The target is a nuclear transport factor 2 family protein from Acetobacteraceae. Its binding site consists mostly of loops, with contributions from helix and strand, and the binder is a nanobody. Every structure and change in binding described here comes from computation, not experiment.

Target sequence: MDFAARKQLDPARRLQMLEDAEEIRWMKAYYAQVCDDKFTKDHVARPQEEIDAAVRPMVERVFAEDAVWGGSPNGEPPIQGREAIFQRLRISTWTFAMHYYVNPVIEVDGDRAHARWMLWEPCTAVDTNTAMWMSAVSEDDYIRTPAGWRLKNYVVHYKFLTPFDRPWTHR

Starting nanobody: QVQLVETGGGLVQPGGSLRLSCTASGFKFSINPMTWYRQAPGKQRELVAVIYNDGSYTNYTDSVRGRFTISRDNTKNMVYLQMNSLKPEDTAVYYCNVMNSLSWGQGTQVTVSS

Here is the predicted structure of the unmutated complex.
């Protein structure tokens, strides 16, 4: 629905659409913050108990019980179920990462929503001297529950993932 | 730097078994997920199996689920792939890797033919 058409809706429906989009933006930011906070500013992983204490509440708040997480750049099959997602996300497969989800297009249709995010992510590979960078598109499906919105399907489509000194033009 | 040495490949008849081994160095092995990949001639490299750092989680591509088993020994910096009920379509060069690394070993050839 374009913005001109949105202005013709009654005020309560317009407010609900704004609140829905704001909650979805917040959920994505929360996911990114918890993932990024696994590491100190010195690119050292935090103790596992601190990671678990942050990741478990985020997974429970952000993901549906039967959610699918397809965020691995390595061809790993999608991971289904909230507990399996927790077990995956508590593992640090980088030694540093920052998730910049930008330019969202969020489309709410009743109790379902879809969001397309652009991802920019500087990260450090297992070799702590190897700076990496990636560009990707995240395609997300959401469902409204009595307890709020939940991410139902998270899929990342990579544009590139390369070392900083061998960028996407030096394949 | 990350170094990976795969061994245990060979020629085997359909229905046979092989056990692949991978020695890994140049990173903190015990805290990193390990993967097996394979690449058949003319095809893209595909993930076969993954095992997380403590061994508590494994996952497999559908074509090998129930036939292949990934395991690890963190005291020896080794990861293994037990391959049972081998089929001709399992023929490929097999590579281990640490997840998200861009370094690759030479791989080990597995050939399944009658």
């Amino acid at each position: 629905m374009d913005f001109a058409a949105r202005k013709q809706l009654d005020p309560a429906r317009r407010l609900q659409m704004l609140e829905d989009a704001e909650e979805i933006r917040w959920m994505k930011a929360y996911y990114a913050q918890v993932c990024d906070d696994k590491f100190t500013k010195d690119h050292v992983a935090r103790p596992q108990e601190e990671i678990d204490a942050a990741v478990r509440p985020m997974v429970e708040r952000v993901f549906a019980e039967d959610a699918v997480w397809g965020g691995s750049p390595n061809g790993e099959p999608p991971i289904q179920g909230r507990e399996a997602i927790f077990q995956r996300l508590r593992i640090s497969t980088w030694t540093f990462a920052m998730h910049y989800y930008v330019n969202p297009v969020i489309e709410v249709d009743g109790d379902r929503a879809h969001a397309r995010w652009m991802l920019w992510e500087p990260c450090t590979a297992v070799d702590t001297n190897t700076a990496m960078w990636m560009s990707a598109v995240s395609e997300d499906d959401y469902i409204r529950t009595p307890a709020g919105w939940r991410l139902k399907n998270y899929v990342v489509h990579y544009k590139f993932l390369t070392p900083f000194d061998r960028p996407w033009t030096h394949r | 730097q990350v170094q990976l040495v795969e061994t245990g490949g060979g020629l085997v008849q359909p229905g046979g078994s092989l056990r692949l081994s991978c020695t890994a160095s140049g990173f903190k092995f015990s805290i990193n997920p390990m993967t097996w990949y394979r690449q058949a001639p003319g095809k893209q490299r595909e993930l076969v199996a993954v095992i997380y750092n403590d061994g508590s989680y494994t996952n497999y591509t559908d074509s090998v689920r129930g036939r292949f088993t990934i395991s690890r020994d963190n005291t020896k910096n080794m990861v293994y792939l037990q391959m049972n009920s081998l089929k001709p379509e399992d023929t490929a060069v097999y590579y281990c890797n640490v997840m998200n690394s861009l370094s690759w070993g030479q791989g080990t050839q597995v050939t399944v033919s009658s």

Numbering runs sequentially along each chain, not by an antibody scheme. Initially, the nanobody's first binding loop, CDR1, meets target Ile91, Thr93 and Val126; CDR2 meets Glu76, Arg88 and Ile91; and CDR3 reaches residues including Asn74, Trp94 and Met132. The best design so far serves as the reference.

## Variant 1: positions 53 and 102

Binder Asn53, which grazes target Ile91, changes to Ser, and Leu102, which rests on target Met132 and Pro163, to Arg. The variant scores far below the reference and is dropped. No reliable binding pose emerges; a charge may suit that nonpolar patch poorly, though either substitution could be responsible.

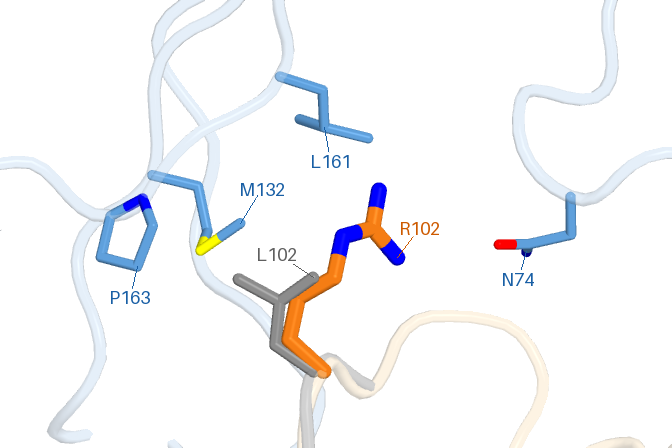
Leu102 to Arg, overlaid on the reference pose, with the old side chain gray, the new one orange, and target residues including Met132 and Pro163 blue. Only one of the repeated predictions is pictured each time, with dashes for its possible hydrogen bonds; a bond that most other predictions lack is treated as absent in the text.

## Variant 2: position 27

Phe27 to Ser removes a binder ring lying against target Val126. Predicted binding is essentially unchanged, and the reference stays. Serine finds no lasting contact, suggesting that the ring contributes little.

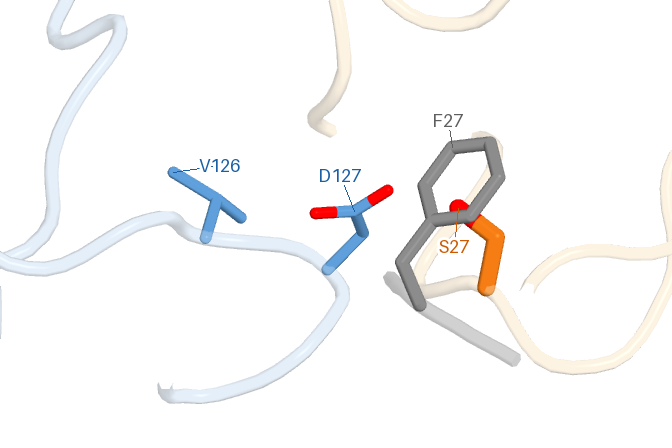
Phe27 to Ser beside target Val126 and Asp127.

## Variant 3: positions 31 and 100

Ile31 to Asn accompanies Asn100 to Phe. Ile31 has no stable partner, whereas Asn100 hydrogen-bonds to target Asn74 and Thr93 and touches Trp94. The pair outperforms the reference in silico and is carried forward.

The pose shifts. Phe100 lies against target Pro73, Thr93, Trp94 and Leu161, Asn31 only brushes target Val126, and binder Asn32 gains a hydrogen bond to the backbone of target Asp127. Burying a ring among largely nonpolar neighbours plausibly repays the lost hydrogen bonds, although neither substitution is tested alone.

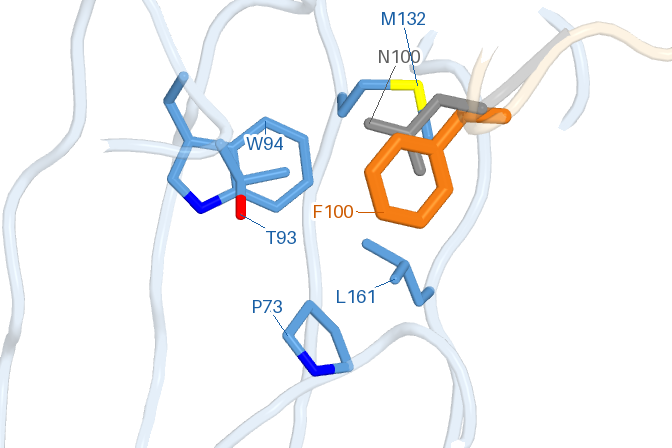
Asn100 to Phe near target Pro73, Trp94 and Leu161, with the old binder overlaid on the new pose.

## Variant 4: positions 27, 50 and 57

The substitutions are Phe27 to Ile, Val50 to Ala and Tyr57 to Phe. Phe27 skims target Asp127, Val50 touches target Glu76, and Tyr57 hydrogen-bonds to Glu76 while leaning on target Gln87, Arg88 and Ile91. This variant is predicted to bind more tightly and becomes the reference.

Positions 27 and 50 keep their partners. Phe57 loses the hydrogen bond but adds target Ile79, and binder Asn59 gains a hydrogen bond to the backbone of target Pro77. CDR2 may settle more snugly, but no single substitution can claim the gain.

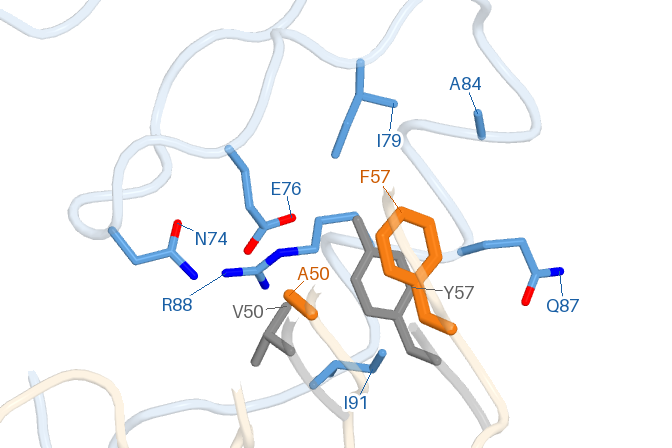
Tyr57 to Phe and Val50 to Ala near target Glu76, Ile79, Arg88 and Ile91.

## Variant 5: positions 31, 52 and 57

Asn31 to Ile and Phe57 to Tyr restore starting residues, near target Val126 and Ile79 respectively. Tyr52 to Phe alters a side chain that hydrogen-bonds to target Glu76 and Arg88. The variant underperforms heavily in silico and is discarded, with no dependable pose. Losing the Tyr52 hydroxyl is a reasonable suspect, but the reversions may contribute.

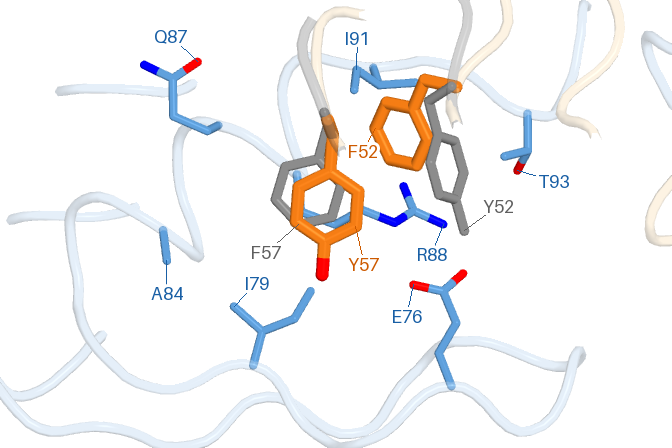
Tyr52 to Phe and Phe57 to Tyr, overlaid on the reference pose near target Glu76, Arg88 and Ile91.

## Variant 6: position 32

Asn32 to Ala trims a binder side chain that touches target Asp127 and hydrogen-bonds to its backbone. The variant scores above the reference and replaces it. Alanine still touches Asp127, and binder Pro33 now reaches target Val126, although binder Tyr52 loses its hydrogen bond to target Arg88. The gain belongs to this one substitution: perhaps a small side chain fits better and avoids the cost of stripping water from an amide.

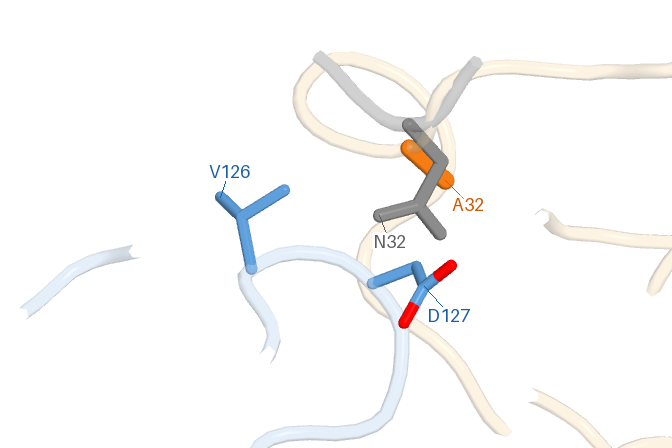
Asn32 to Ala beside target Val126 and Asp127.

## Variant 7: position 50

Ala50 to Val enlarges a binder residue touching target Glu76. The variant scores level with the reference, which is retained. Valine keeps that contact, and binder Tyr52 regains its bond to target Arg88. Either small side chain apparently fits.

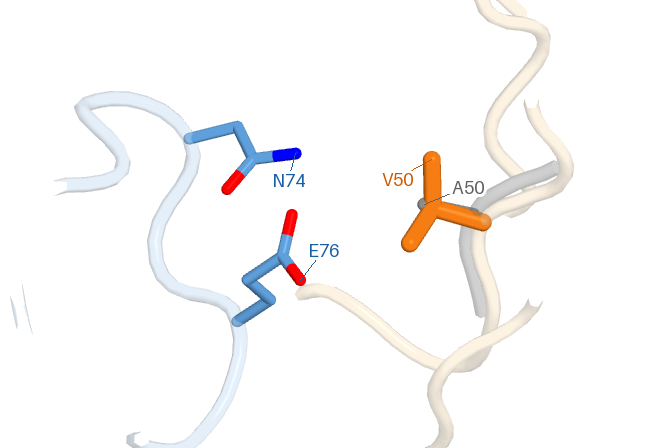
Ala50 to Val beside target Asn74 and Glu76.

## Variant 8: positions 33 and 100

Pro33 to Ile comes with Phe100 to Val. Pro33 touches target Val126; Phe100 now contacts target Pro73, Trp94, Ala125, Asp127, Met132 and Leu161. The variant is predicted to bind more weakly and is set aside.

Ile33 meets target Thr93 instead, while Val100 loses Pro73 and Asp127, including a hydrogen bond from its own backbone. Valine probably fills the space less well, though replacing the rigid proline could also matter.

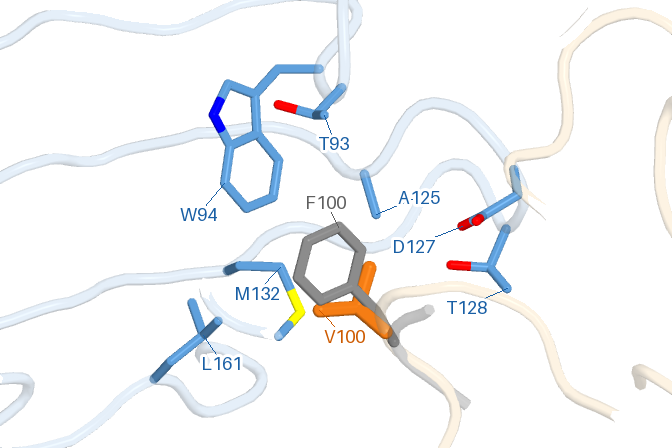
Phe100 to Val among target Trp94, Ala125, Met132 and Leu161.

## Variant 9: positions 50, 57 and 98

Ala50 to Val, Phe57 to Tyr and Val98 to Ile alter residues touching target Glu76, the patch around Ile79, and Asp127, respectively. Predicted binding hardly moves, so the reference stands. Tyr57 loses Ile79 but keeps target Gln87, Arg88 and Ile91, and Ile98 still meets Asp127. Either ring seems acceptable at position 57.

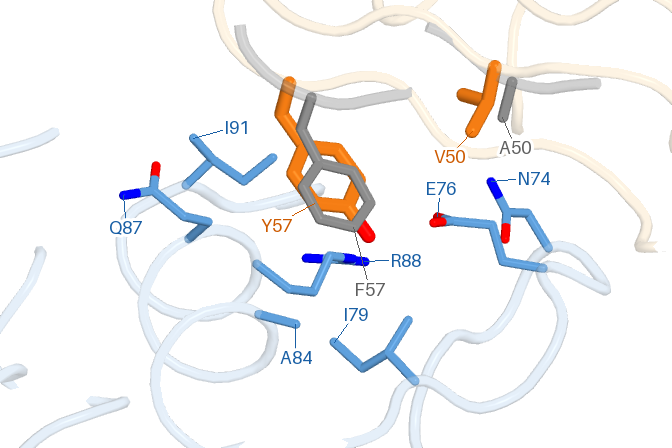
Phe57 to Tyr and Ala50 to Val near target Glu76, Ile79, Gln87 and Arg88.

## Variant 10: positions 50 and 99

Ala50 to Val, beside target Glu76, is paired with Met99 to Ile. Met99 lies against target Pro73, Asn74 and Thr93, and its backbone hydrogen-bonds to target Asp127. The variant roughly ties the reference and is not adopted. Ile99 keeps all of these but Pro73, suggesting that another nonpolar side chain can serve.

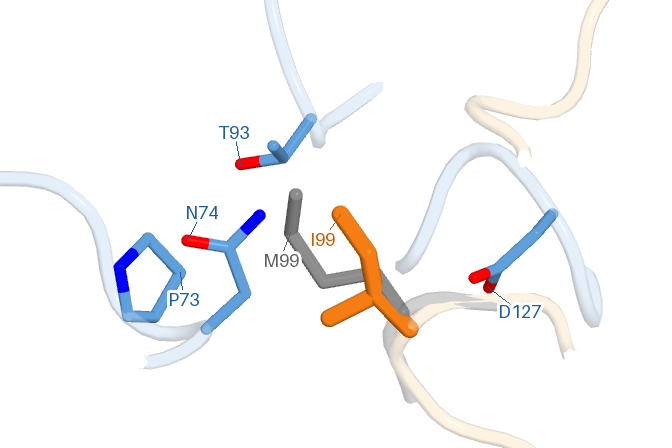
Met99 to Ile among target Pro73, Asn74, Thr93 and Asp127.

## Variant 11: positions 27 and 50

Ile27 to Phe and Ala50 to Val change residues that graze target Asp127 and touch target Glu76, respectively. The two designs perform alike in silico, and the reference remains. Both contacts persist. Each substitution from variant 4 has now been reversed in some setting without clear cost, leaving that gain unexplained.

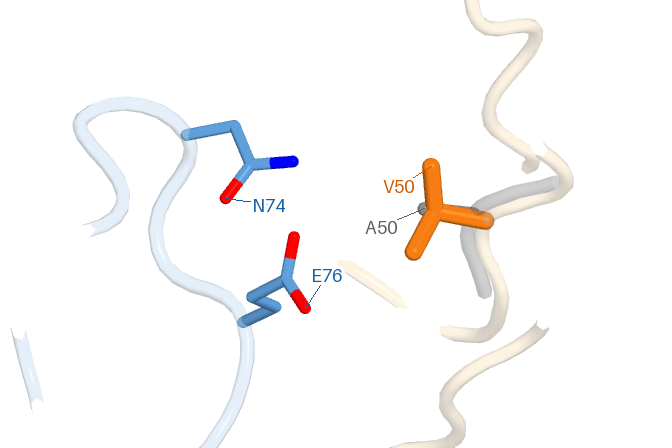
Ala50 to Val near target Asn74 and Glu76.

## Variant 12: positions 53, 100 and 102

This variant combines Asn53 to Ile, Phe100 to Val and Leu102 to Tyr. Asn53 touches target Ile91, Phe100 occupies the patch around target Trp94, and Leu102 only skims target Pro163 and Arg166. Predicted binding is much weaker, and nothing is kept. No trustworthy pose forms. Losing the Phe100 ring may hurt, as suspected in variant 8, with the other substitutions possibly adding to the damage.

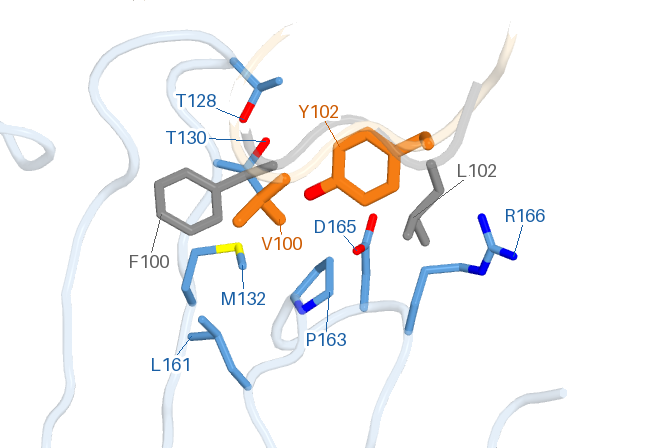
Phe100 to Val and Leu102 to Tyr, overlaid on the reference pose near target Met132, Leu161, Pro163 and Arg166.

## Variant 13: positions 57 and 99

Phe57 to Asp and Met99 to Asn replace side chains resting on target Ile79 and Ile91, and on target Pro73 and Thr93, among others. The variant scores far below the reference and is dropped. It cannot be placed reliably; shorter, polar side chains presumably cover these surfaces poorly, and Asp57 might repel target Glu76.

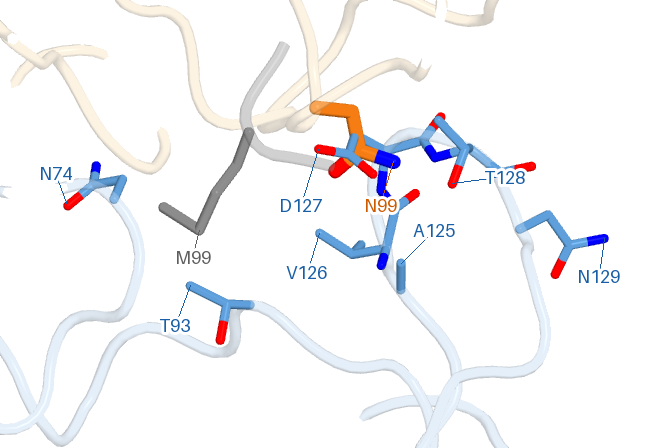
Met99 to Asn, overlaid on the reference pose near target Asn74, Thr93 and Asp127.

## Variant 14: positions 52 and 101

Tyr52 to Asp accompanies Ser101 to Thr. Tyr52 hydrogen-bonds to target Glu76 and contacts Arg88, Ile91 and Thr93, while Ser101 just brushes target Thr128. The variant greatly underperforms in silico and is rejected. With no credible pose, the cause is uncertain, but exchanging a well-packed ring for a negative charge beside Glu76 is the likelier one.

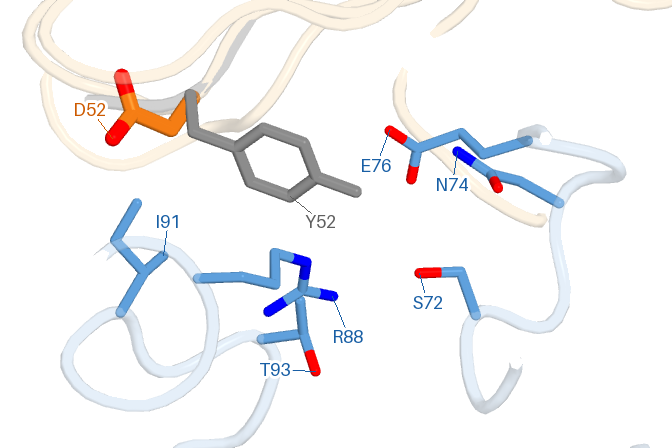
Tyr52 to Asp, overlaid on the reference pose near target Glu76, Arg88, Ile91 and Thr93.

## Variant 15: positions 59 and 102

Asn59 to Met joins Leu102 to Glu. Asn59 hydrogen-bonds to target Glu76 and the Pro77 backbone; Leu102 lightly touches target Pro163 and Arg166. The variant is predicted to bind far more weakly, and the reference holds. No convincing pose is found. Methionine cannot replace the amide's hydrogen bonds, which may explain the drop, as might the new charge at 102.

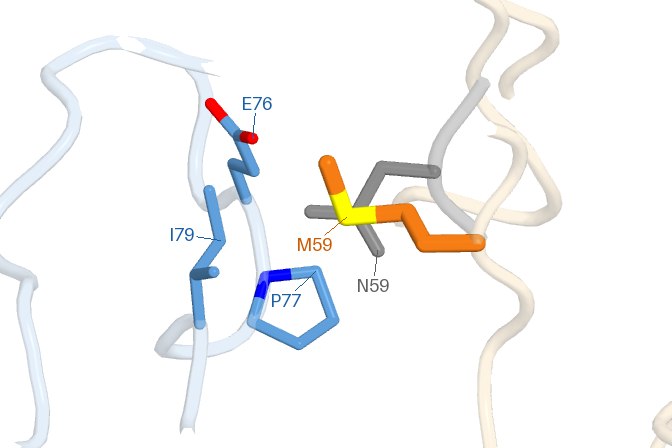
Asn59 to Met beside target Glu76, Pro77 and Ile79.

## The resulting design

Variant 6 is the best overall, carrying Phe27 to Ile, Ile31 to Asn, Asn32 to Ala, Val50 to Ala, Tyr57 to Phe and Asn100 to Phe. It scores far above the starting nanobody, and its interface is predicted with moderate confidence.

Final nanobody: QVQLVETGGGLVQPGGSLRLSCTASGIKFSNAPMTWYRQAPGKQRELVAAIYNDGSFTNYTDSVRGRFTISRDNTKNMVYLQMNSLKPEDTAVYYCNVMFSLSWGQGTQVTVSS

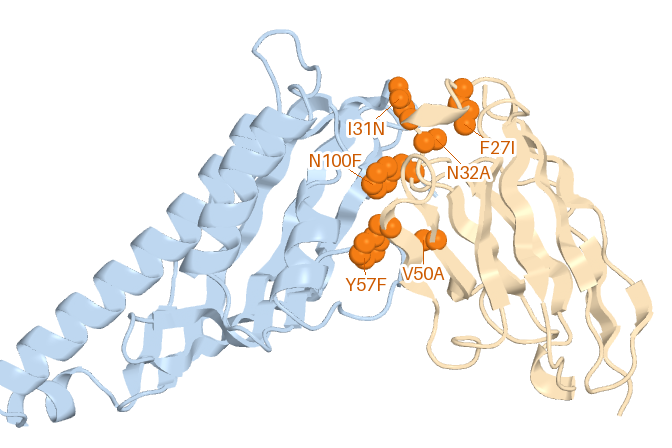
The final complex, with the target pale blue, the binder pale orange, and side chains that differ from the start as orange spheres.

## What the predictions favor

CDR2 and CDR3 carry most of the modelled interface. The predictions favor Phe at binder position 100, against target Trp94, Met132 and Leu161, alongside a nonpolar Met or Ile at 99. Around target Glu76, Arg88 and Ile91, they favor binder Tyr52, Asn59 and an aromatic ring at 57. These preferences are inferred from combined substitutions; only the advantage of Ala over Asn at 32 is isolated.

Binder positions 27, 50 and 98 tolerate the alternatives tried. The predictions argue against shrinking Phe100, putting acids at 52 or 57, making 99 polar, or removing the hydrogen-bonding groups of Tyr52 and Asn59. Leu102 also deserves caution: despite its light contacts, every variant replacing it scores far below the reference, though always alongside other substitutions.